The target is the putative non-heme bromoperoxidase BpoC.

Target sequence: MVRVEDISMSYQVYGSGYPLLLIMGYGGTMNLWEERFLRSLSKKYKVIVFDNRGMGETSSGHKPFTIEQFAEDTYEMLVALKIERAHVLGWSMGASIAQELALRHPEIVNKLILYASLCHPEIFPPEPKVLFRLENTLGIPSEKGYEWLRLIFPPEWIKNNPDRIREIFHRPLGVMNPDSILKQADAINKWEGSCNRIPFLKHETLVIDGKDDLILPSENAEYLASRLPNSKLILIPEAGHGLMFQKPDKFTLIINLFLD

Starting minibinder sequence: GEALKKALREAFAQGQADAREVLKLLREDLEDYERQMDEIDPGDKEEQDRVRRKFNRKVLIYLRMLHMILMHFGSAFFQLWELEEADAQ

Here is the predicted structure of the unmutated complex.
Amino acid sequence: MVRVEDISMSYQVYGSGYPLLLIMGYGGTMNLWEERFLRSLSKKYKVIVFDNRGMGETSSGHKPFTIEQFAEDTYEMLVALKIERAHVLGWSMGASIAQELALRHPEIVNKLILYASLCHPEIFPPEPKVLFRLENTLGIPSEKGYEWLRLIFPPEWIKNNPDRIREIFHRPLGVMNPDSILKQADAINKWEGSCNRIPFLKHETLVIDGKDDLILPSENAEYLASRLPNSKLILIPEAGHGLMFQKPDKFTLIINLFLD
Amino acid sequence: GEALKKALREAFAQGQADAREVLKLLREDLEDYERQMDEIDPGDKEEQDRVRRKFNRKVLIYLRMLHMILMHFGSAFFQLWELEEADAQ
């Protein structure tokens, strides 16, 4: 735990070396990061994971939940930990936070990794028809009850990887706080995006996602990468929003190669 | 034991109910969006874009809610399933 203005922030550190900060997405706690991924990264880096404001063991405080406030929380945590500069990875909402962190406090960010990301929350929406097809899989009792995961993982991958799916879900993923989740949703809803500002974001940046991401269609990553002056775009075929869980070794390898 | 299995069954059922509620809200908002678009002057591109963007933000939020509900739902199901397999040994 570390005190950051009006909140106590919960964090964990794995390994040693150059700092690498991981910023979690909507509704998640630090326990959602894939275990093989964390272990492999920690062989080379001082990996820092934490619970965003109101999530897990981090308190809610009294300040409003905004993407900008989450970026300031992150900055103040790094200062409190005496970290002057770090590589930063953000996933989904965490990628929005990472963009704000880099824009507001450019000196504290070295290399930037934006996983399952966007800069304009309104242009490339998911297709609602796909979601209504998923209704047919909700509530189906089955020893193979994996079909409802089609939102997160591509259908062929689900069919072909039942043992990996069991491994992903073998452990607790943390505790959801309903009140904080609604406040996070409000923060996402109010965020104006970053597309007009990121052409000035000079950090060496990796934009990475699954090609078949249903939550954030890959056009968002393409557009974001096109606006960044110093970026690489990697879209992984036959992968979705859960790319990190599907292919943790490949995901780690790409990140390590980028960070070298 | 049996208390943990009961709790996991309740969490599983709650996750299903929560996901169904989110999808219901999405369906209602889609119908409302379509109604609003039908009421807008076809030449008023600014209002069309404003309404569309507002709906697109809602879709994104519902998808993120569904993502987390389904992760917790799957977690409860597979933990329960593993406990039942262990007892069968």

All structures and binding outcomes described here are computed predictions, and none has been measured in an experiment.

## Round 1: Arg27Pro/Gly74Ala

Arg27Pro/Gly74Ala leaves the binder about as likely to bind as the starting design, by the model. In the binder's first helix, Pro27 still touches target Phe132 but loses arginine's salt bridge to Glu135. In the second, Ala74 rests against target Trp148 and Phe169, which glycine only grazes. Loss and gain may cancel, and neither substitution is kept.

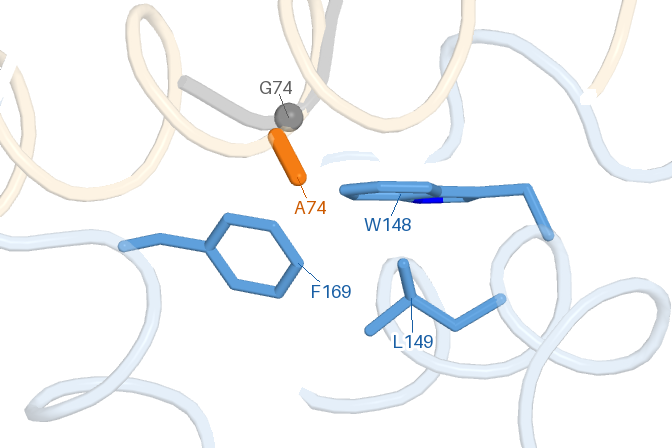
Gly74Ala beside target Trp148, Leu149 and Phe169, with the old residue gray, the new orange and the target's residues blue. The close-ups each come from a single predicted structure, whose polar contacts are dashed; the text counts only contacts that most of the models share.

## Round 2: Leu63Ala/Arg64Phe

With Leu63Ala/Arg64Phe, the model finds binding more likely. Midway along the second helix, Phe64 retains arginine's contacts with target Tyr26 and Ile188 and adds Ile215 and Leu216. The smaller Ala63 stays on target Pro126 and Leu131 but here gives up Ile215. An aromatic ring plausibly suits this hydrophobic patch better than a charge, although the two effects cannot be separated. This becomes the best design so far.

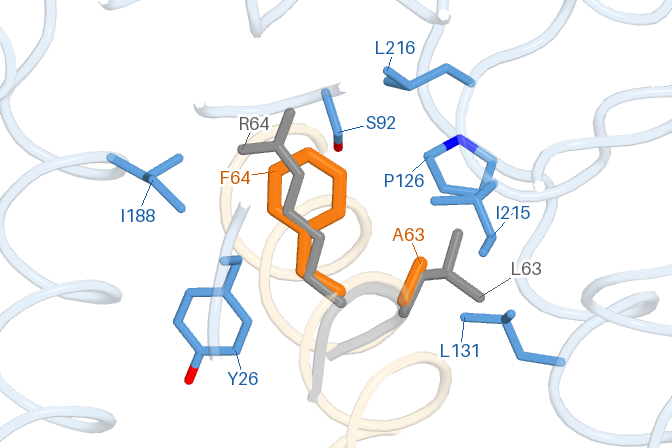
Leu63Ala/Arg64Phe among target Tyr26, Pro126, Leu131, Ile188, Ile215 and Leu216.

## Round 3: Ser75Met

Ser75Met makes little difference to the predicted chance of binding and is set aside. Both side chains touch target Leu173, but methionine loses serine's hydrogen bond to the backbone of target Arg171. A new hydrogen bond between binder Glu82 and target His170 may compensate.

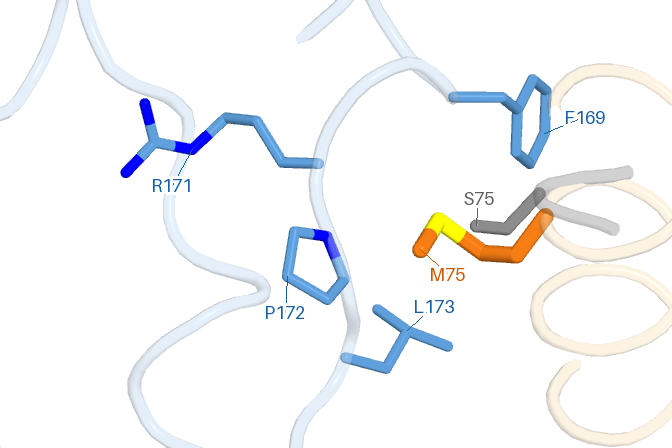
Ser75Met near target Phe169, Arg171, Pro172 and Leu173.

## Round 4: Met68Ile/Glu82Gln

The Met68Ile/Glu82Gln variant is more likely to bind, by the model, and both substitutions are carried forward. Ile68 remains against target Tyr26 and Gly27 but no longer reaches Ile181, while Gln82, like the glutamate before it, hardly meets the target. These contacts alone do not explain the gain. Neighbors may settle better, since binder Met71 picks up target Leu32 and binder His72 picks up target Gly174 and Val175.

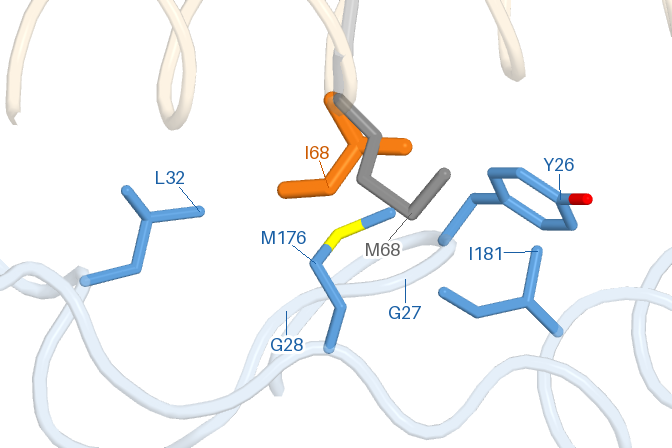
Met68Ile with target Tyr26, Gly27, Leu32, Met176 and Ile181.

## Round 5: Gly74Trp/Gln79His

Gly74Trp/Gln79His lowers the modelled likelihood of binding and is not kept. Trp74 spreads across target Gly145, Tyr146, Leu149, Ile165 and Phe169, whereas His79 loses glutamine's hold on target His170 and Arg171. Binder His67 also parts from target Trp91 and Ile152. The bulky indole may disturb how the helix sits, but the loss at position 79 could equally be responsible.

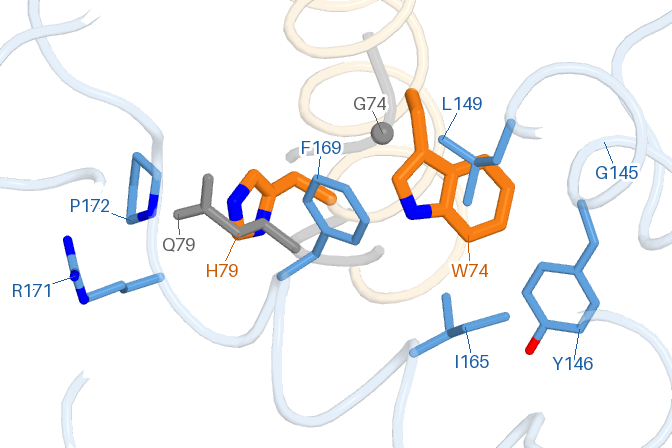
Gly74Trp/Gln79His beside target Tyr146, Leu149, Ile165, Phe169 and Arg171.

## Round 6: Ile61Arg/Gln82Phe

The model rates Ile61Arg/Gln82Phe less likely to bind than the best design so far, which stands. Ile61 lies against target Ala185, Ile188 and Asn189, and arginine keeps only the first. Binder Arg57 gains a salt bridge to target Glu192 but loses packing with Pro121 and Asn189 and a hydrogen bond to the Ile188 backbone. Disruption here probably outweighs the contacts that Phe82 makes with target Arg166 and His170, though neither substitution is tested alone.

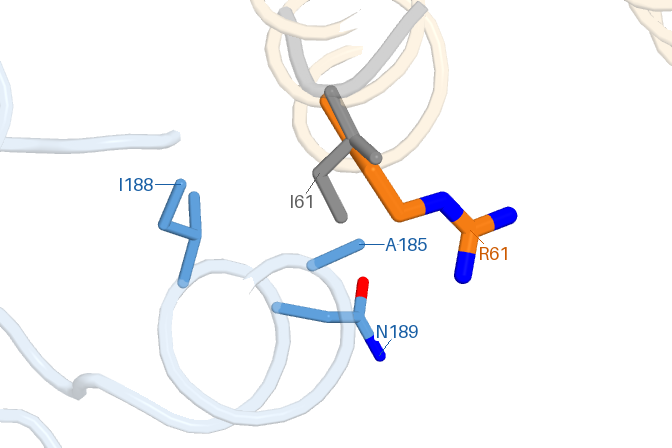
Ile61Arg facing target Ala185, Ile188 and Asn189.

## Round 7: Trp81Leu

After Trp81Leu, predicted binding is essentially unchanged. Near the binder's C-terminus, leucine sits against target Arg166, which tryptophan only brushes, and binder Glu85 forms a salt bridge to the same arginine. These additions seem to count for little, and Trp81 stays.

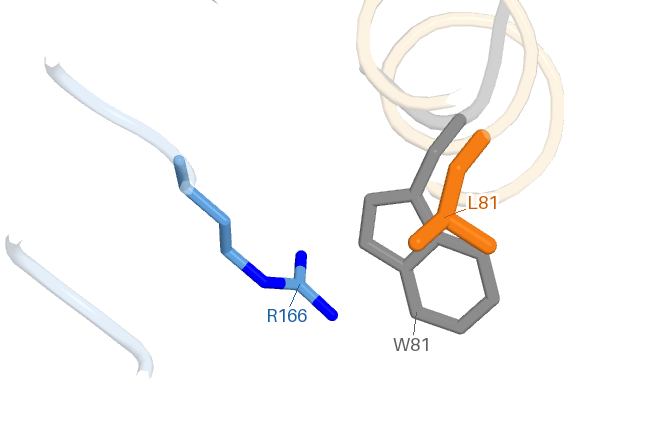
Trp81Leu next to target Arg166.

## Round 8: Gln79Arg/Gln82Asp

Gln79Arg/Gln82Asp is neither more nor less likely to bind, by the model, and is dropped. Arg79 adds target Pro172 to the existing contacts with His170 and Arg171, and binder Asp82 and Glu85 both pair with target Arg166. Salt bridges often yield little where water competes for the charges, which may apply here.

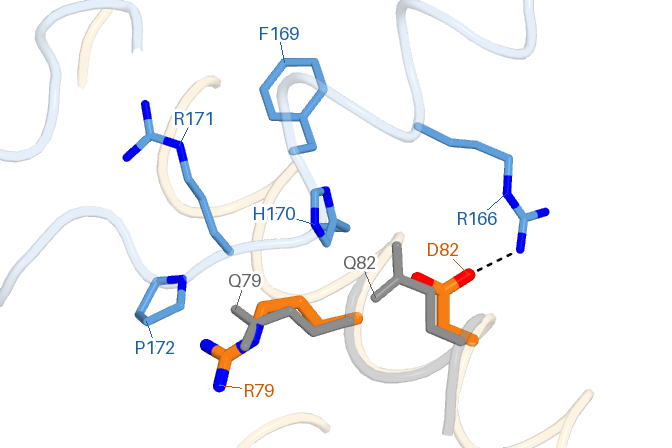
Gln79Arg/Gln82Asp near target Arg166, His170, Arg171 and Pro172.

## Round 9: Phe73Met

Phe73Met raises the predicted likelihood of binding and joins the best design so far. Either side chain touches target Trp148, so the visible differences lie elsewhere. Binder Phe12, Arg20 and Trp81 gain packing with target Trp148, Leu138 and Tyr146, respectively, while binder Met71 leaves target Leu32 and binder Phe78 leaves Trp148. The benefit belongs to this one substitution, perhaps because flexible methionine lets both helices fit around the target's tryptophan.

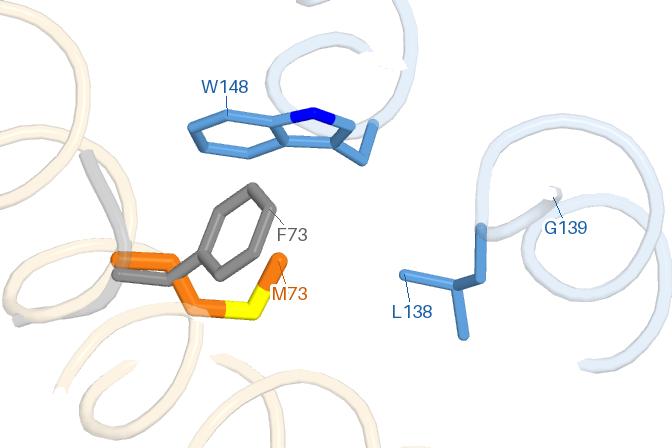
Phe73Met with target Leu138, Gly139 and Trp148.

## Round 10: Gln16His/Glu85Gln

The model sees no real change with Gln16His/Glu85Gln, so neither is retained. His16 preserves glutamine's hydrogen bond to the backbone of target Leu138 and adds packing there, but binder Arg20 loses both kinds of contact with that leucine. Gln85 gives up the salt bridge to target Arg166, again suggesting that this pairing matters little.

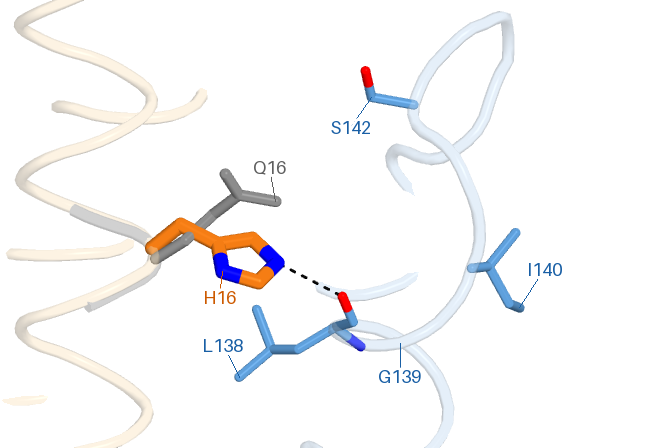
Gln16His beside target Leu138, Gly139, Ile140 and Ser142.

## Round 11: Leu26Glu/Arg57Lys

Leu26Glu/Arg57Lys comes out level with the best design so far in predicted binding and is not adopted. Glu26 touches target Leu131 and Phe132 as leucine does. Lys57 preserves the salt bridge to target Glu122 and hydrogen bonds to the Asn189 and Trp191 backbones, losing the one to Ile188. Either long, positive side chain appears to serve.

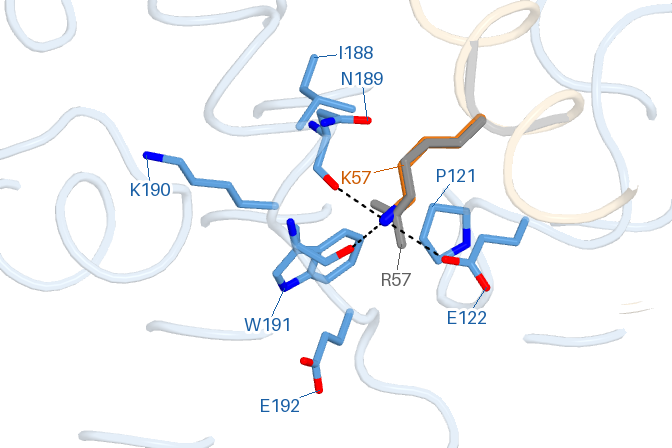
Arg57Lys among target Pro121, Glu122, Ile188, Asn189 and Trp191.

## Round 12: Leu23Tyr/Ser75Phe

With Leu23Tyr/Ser75Phe, binding remains about as likely in the model, and the pair is left out. Tyr23 adds a hydrogen bond to the backbone of target Leu131 and a contact with Leu138. Phe75 exchanges serine's hydrogen bond for packing against target Phe169, Arg171 and Pro172. Binder Leu66, however, leaves target Leu131 and Leu134, so the larger rings may simply redistribute contact.

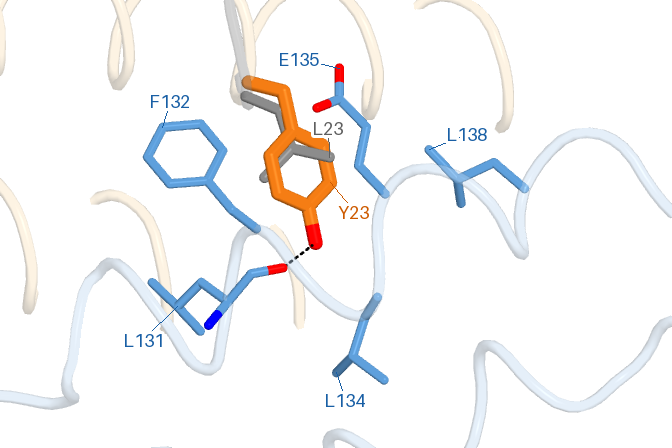
Leu23Tyr near target Leu131, Phe132, Glu135 and Leu138.

## Round 13: Gln79Arg/Trp81Leu

Combining Gln79Arg/Trp81Leu does not shift the prediction appreciably. Arg79 meets target His170, Arg171 and Pro172, as glutamine now does, and Leu81 trades target Tyr146 for Arg166. The result agrees with rounds 7 and 8, and neither substitution is kept.

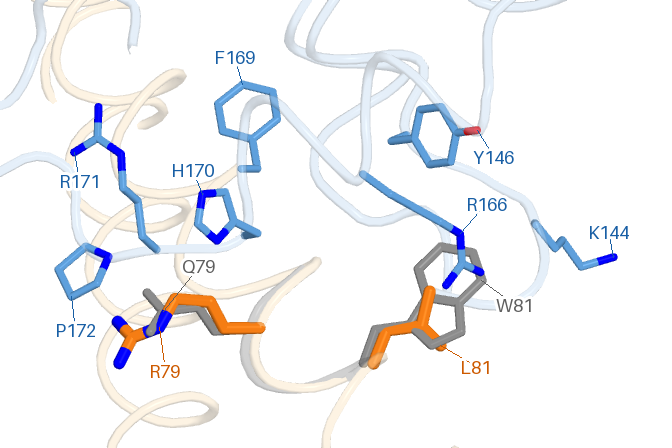
Gln79Arg/Trp81Leu with target Tyr146, Arg166, His170, Arg171 and Pro172.

## Round 14: Arg20Trp/Met65Phe

Arg20Trp/Met65Phe is roughly as likely to bind, by the model, and is not carried forward. Phe65 extends beyond target Tyr26 to Ile181, Leu182 and Ala185. Trp20 lies on target Glu135 and Leu138 but loses arginine's hydrogen bond to the Leu138 backbone, and binder Leu23 loses Glu135. These losses may offset the broader packing.

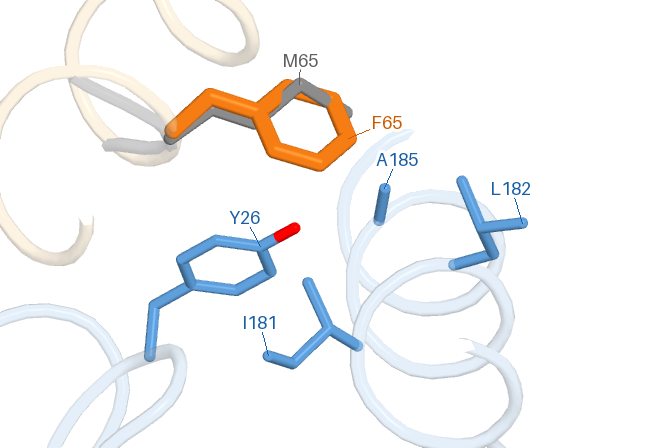
Met65Phe facing target Tyr26, Ile181, Leu182 and Ala185.

## Round 15: Arg20Trp/Phe64Trp

For Arg20Trp/Phe64Trp, the modelled chance of binding holds steady, and the best design so far is unchanged. Trp20 repeats its earlier exchange. Trp64 keeps target Tyr26 and Ile188 but swaps Ile215 and Leu216 for Ser92 and Met93, hydrogen bonding to the serine. The site seems to accept either aromatic ring.

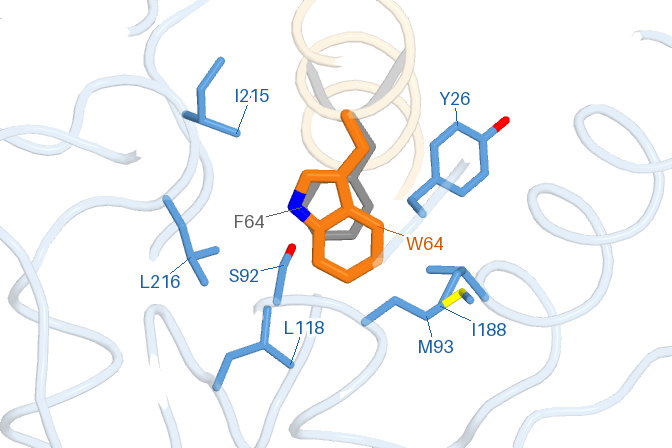
Phe64Trp among target Tyr26, Ser92, Met93, Ile188, Ile215 and Leu216.

## The final design and the target's preferences

The best design overall comes from round 9 and carries Leu63Ala/Arg64Phe/Met68Ile/Phe73Met/Glu82Gln. By the model, it is far more likely to bind than the starting design, and its interface is predicted with confidence.

Final sequence: GEALKKALREAFAQGQADAREVLKLLREDLEDYERQMDEIDPGDKEEQDRVRRKFNRKVLIYAFMLHIILMHMGSAFFQLWQLEEADAQ

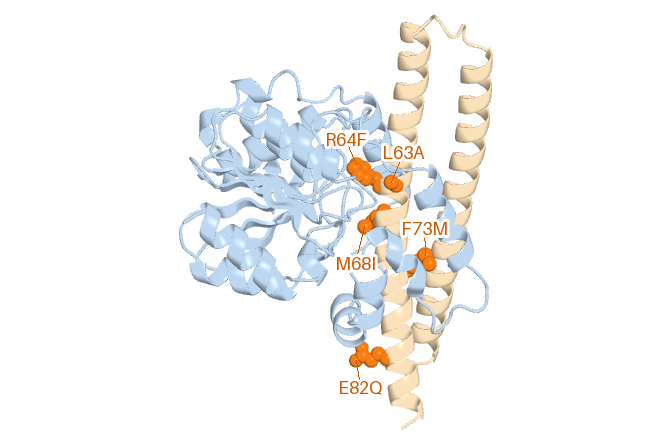
The whole final complex, with the target pale blue, the binder pale orange and side chains that differ from the start as orange spheres.

The predictions favor a largely hydrophobic face on the binder's second helix. This includes an aromatic residue at 64 against target Tyr26 and Ile188, paired with alanine at 63, and methionine at 73 against target Trp148. Isoleucine at 68 is also favored, though tested only alongside Gln82. Binder His67, Leu70, Met71 and Phe78 make broad contacts but are never varied. On the first helix, positions 23, 26 and 30 cover target Phe132 with leucines, although the first two tolerate other side chains.

Among polar contacts, the favored designs keep a positive side chain at 57 for target Glu122, whereas salt bridges to target Arg166 bring no evident benefit. The predictions argue against arginine in place of Ile61 and against tryptophan at 74, where glycine or alanine fits, although each may share the blame with its partner, Phe82 or His79. Elsewhere, larger side chains that add contacts leave predicted binding unchanged, so the model appears to favor a close fit along the middle of the second helix over added bulk.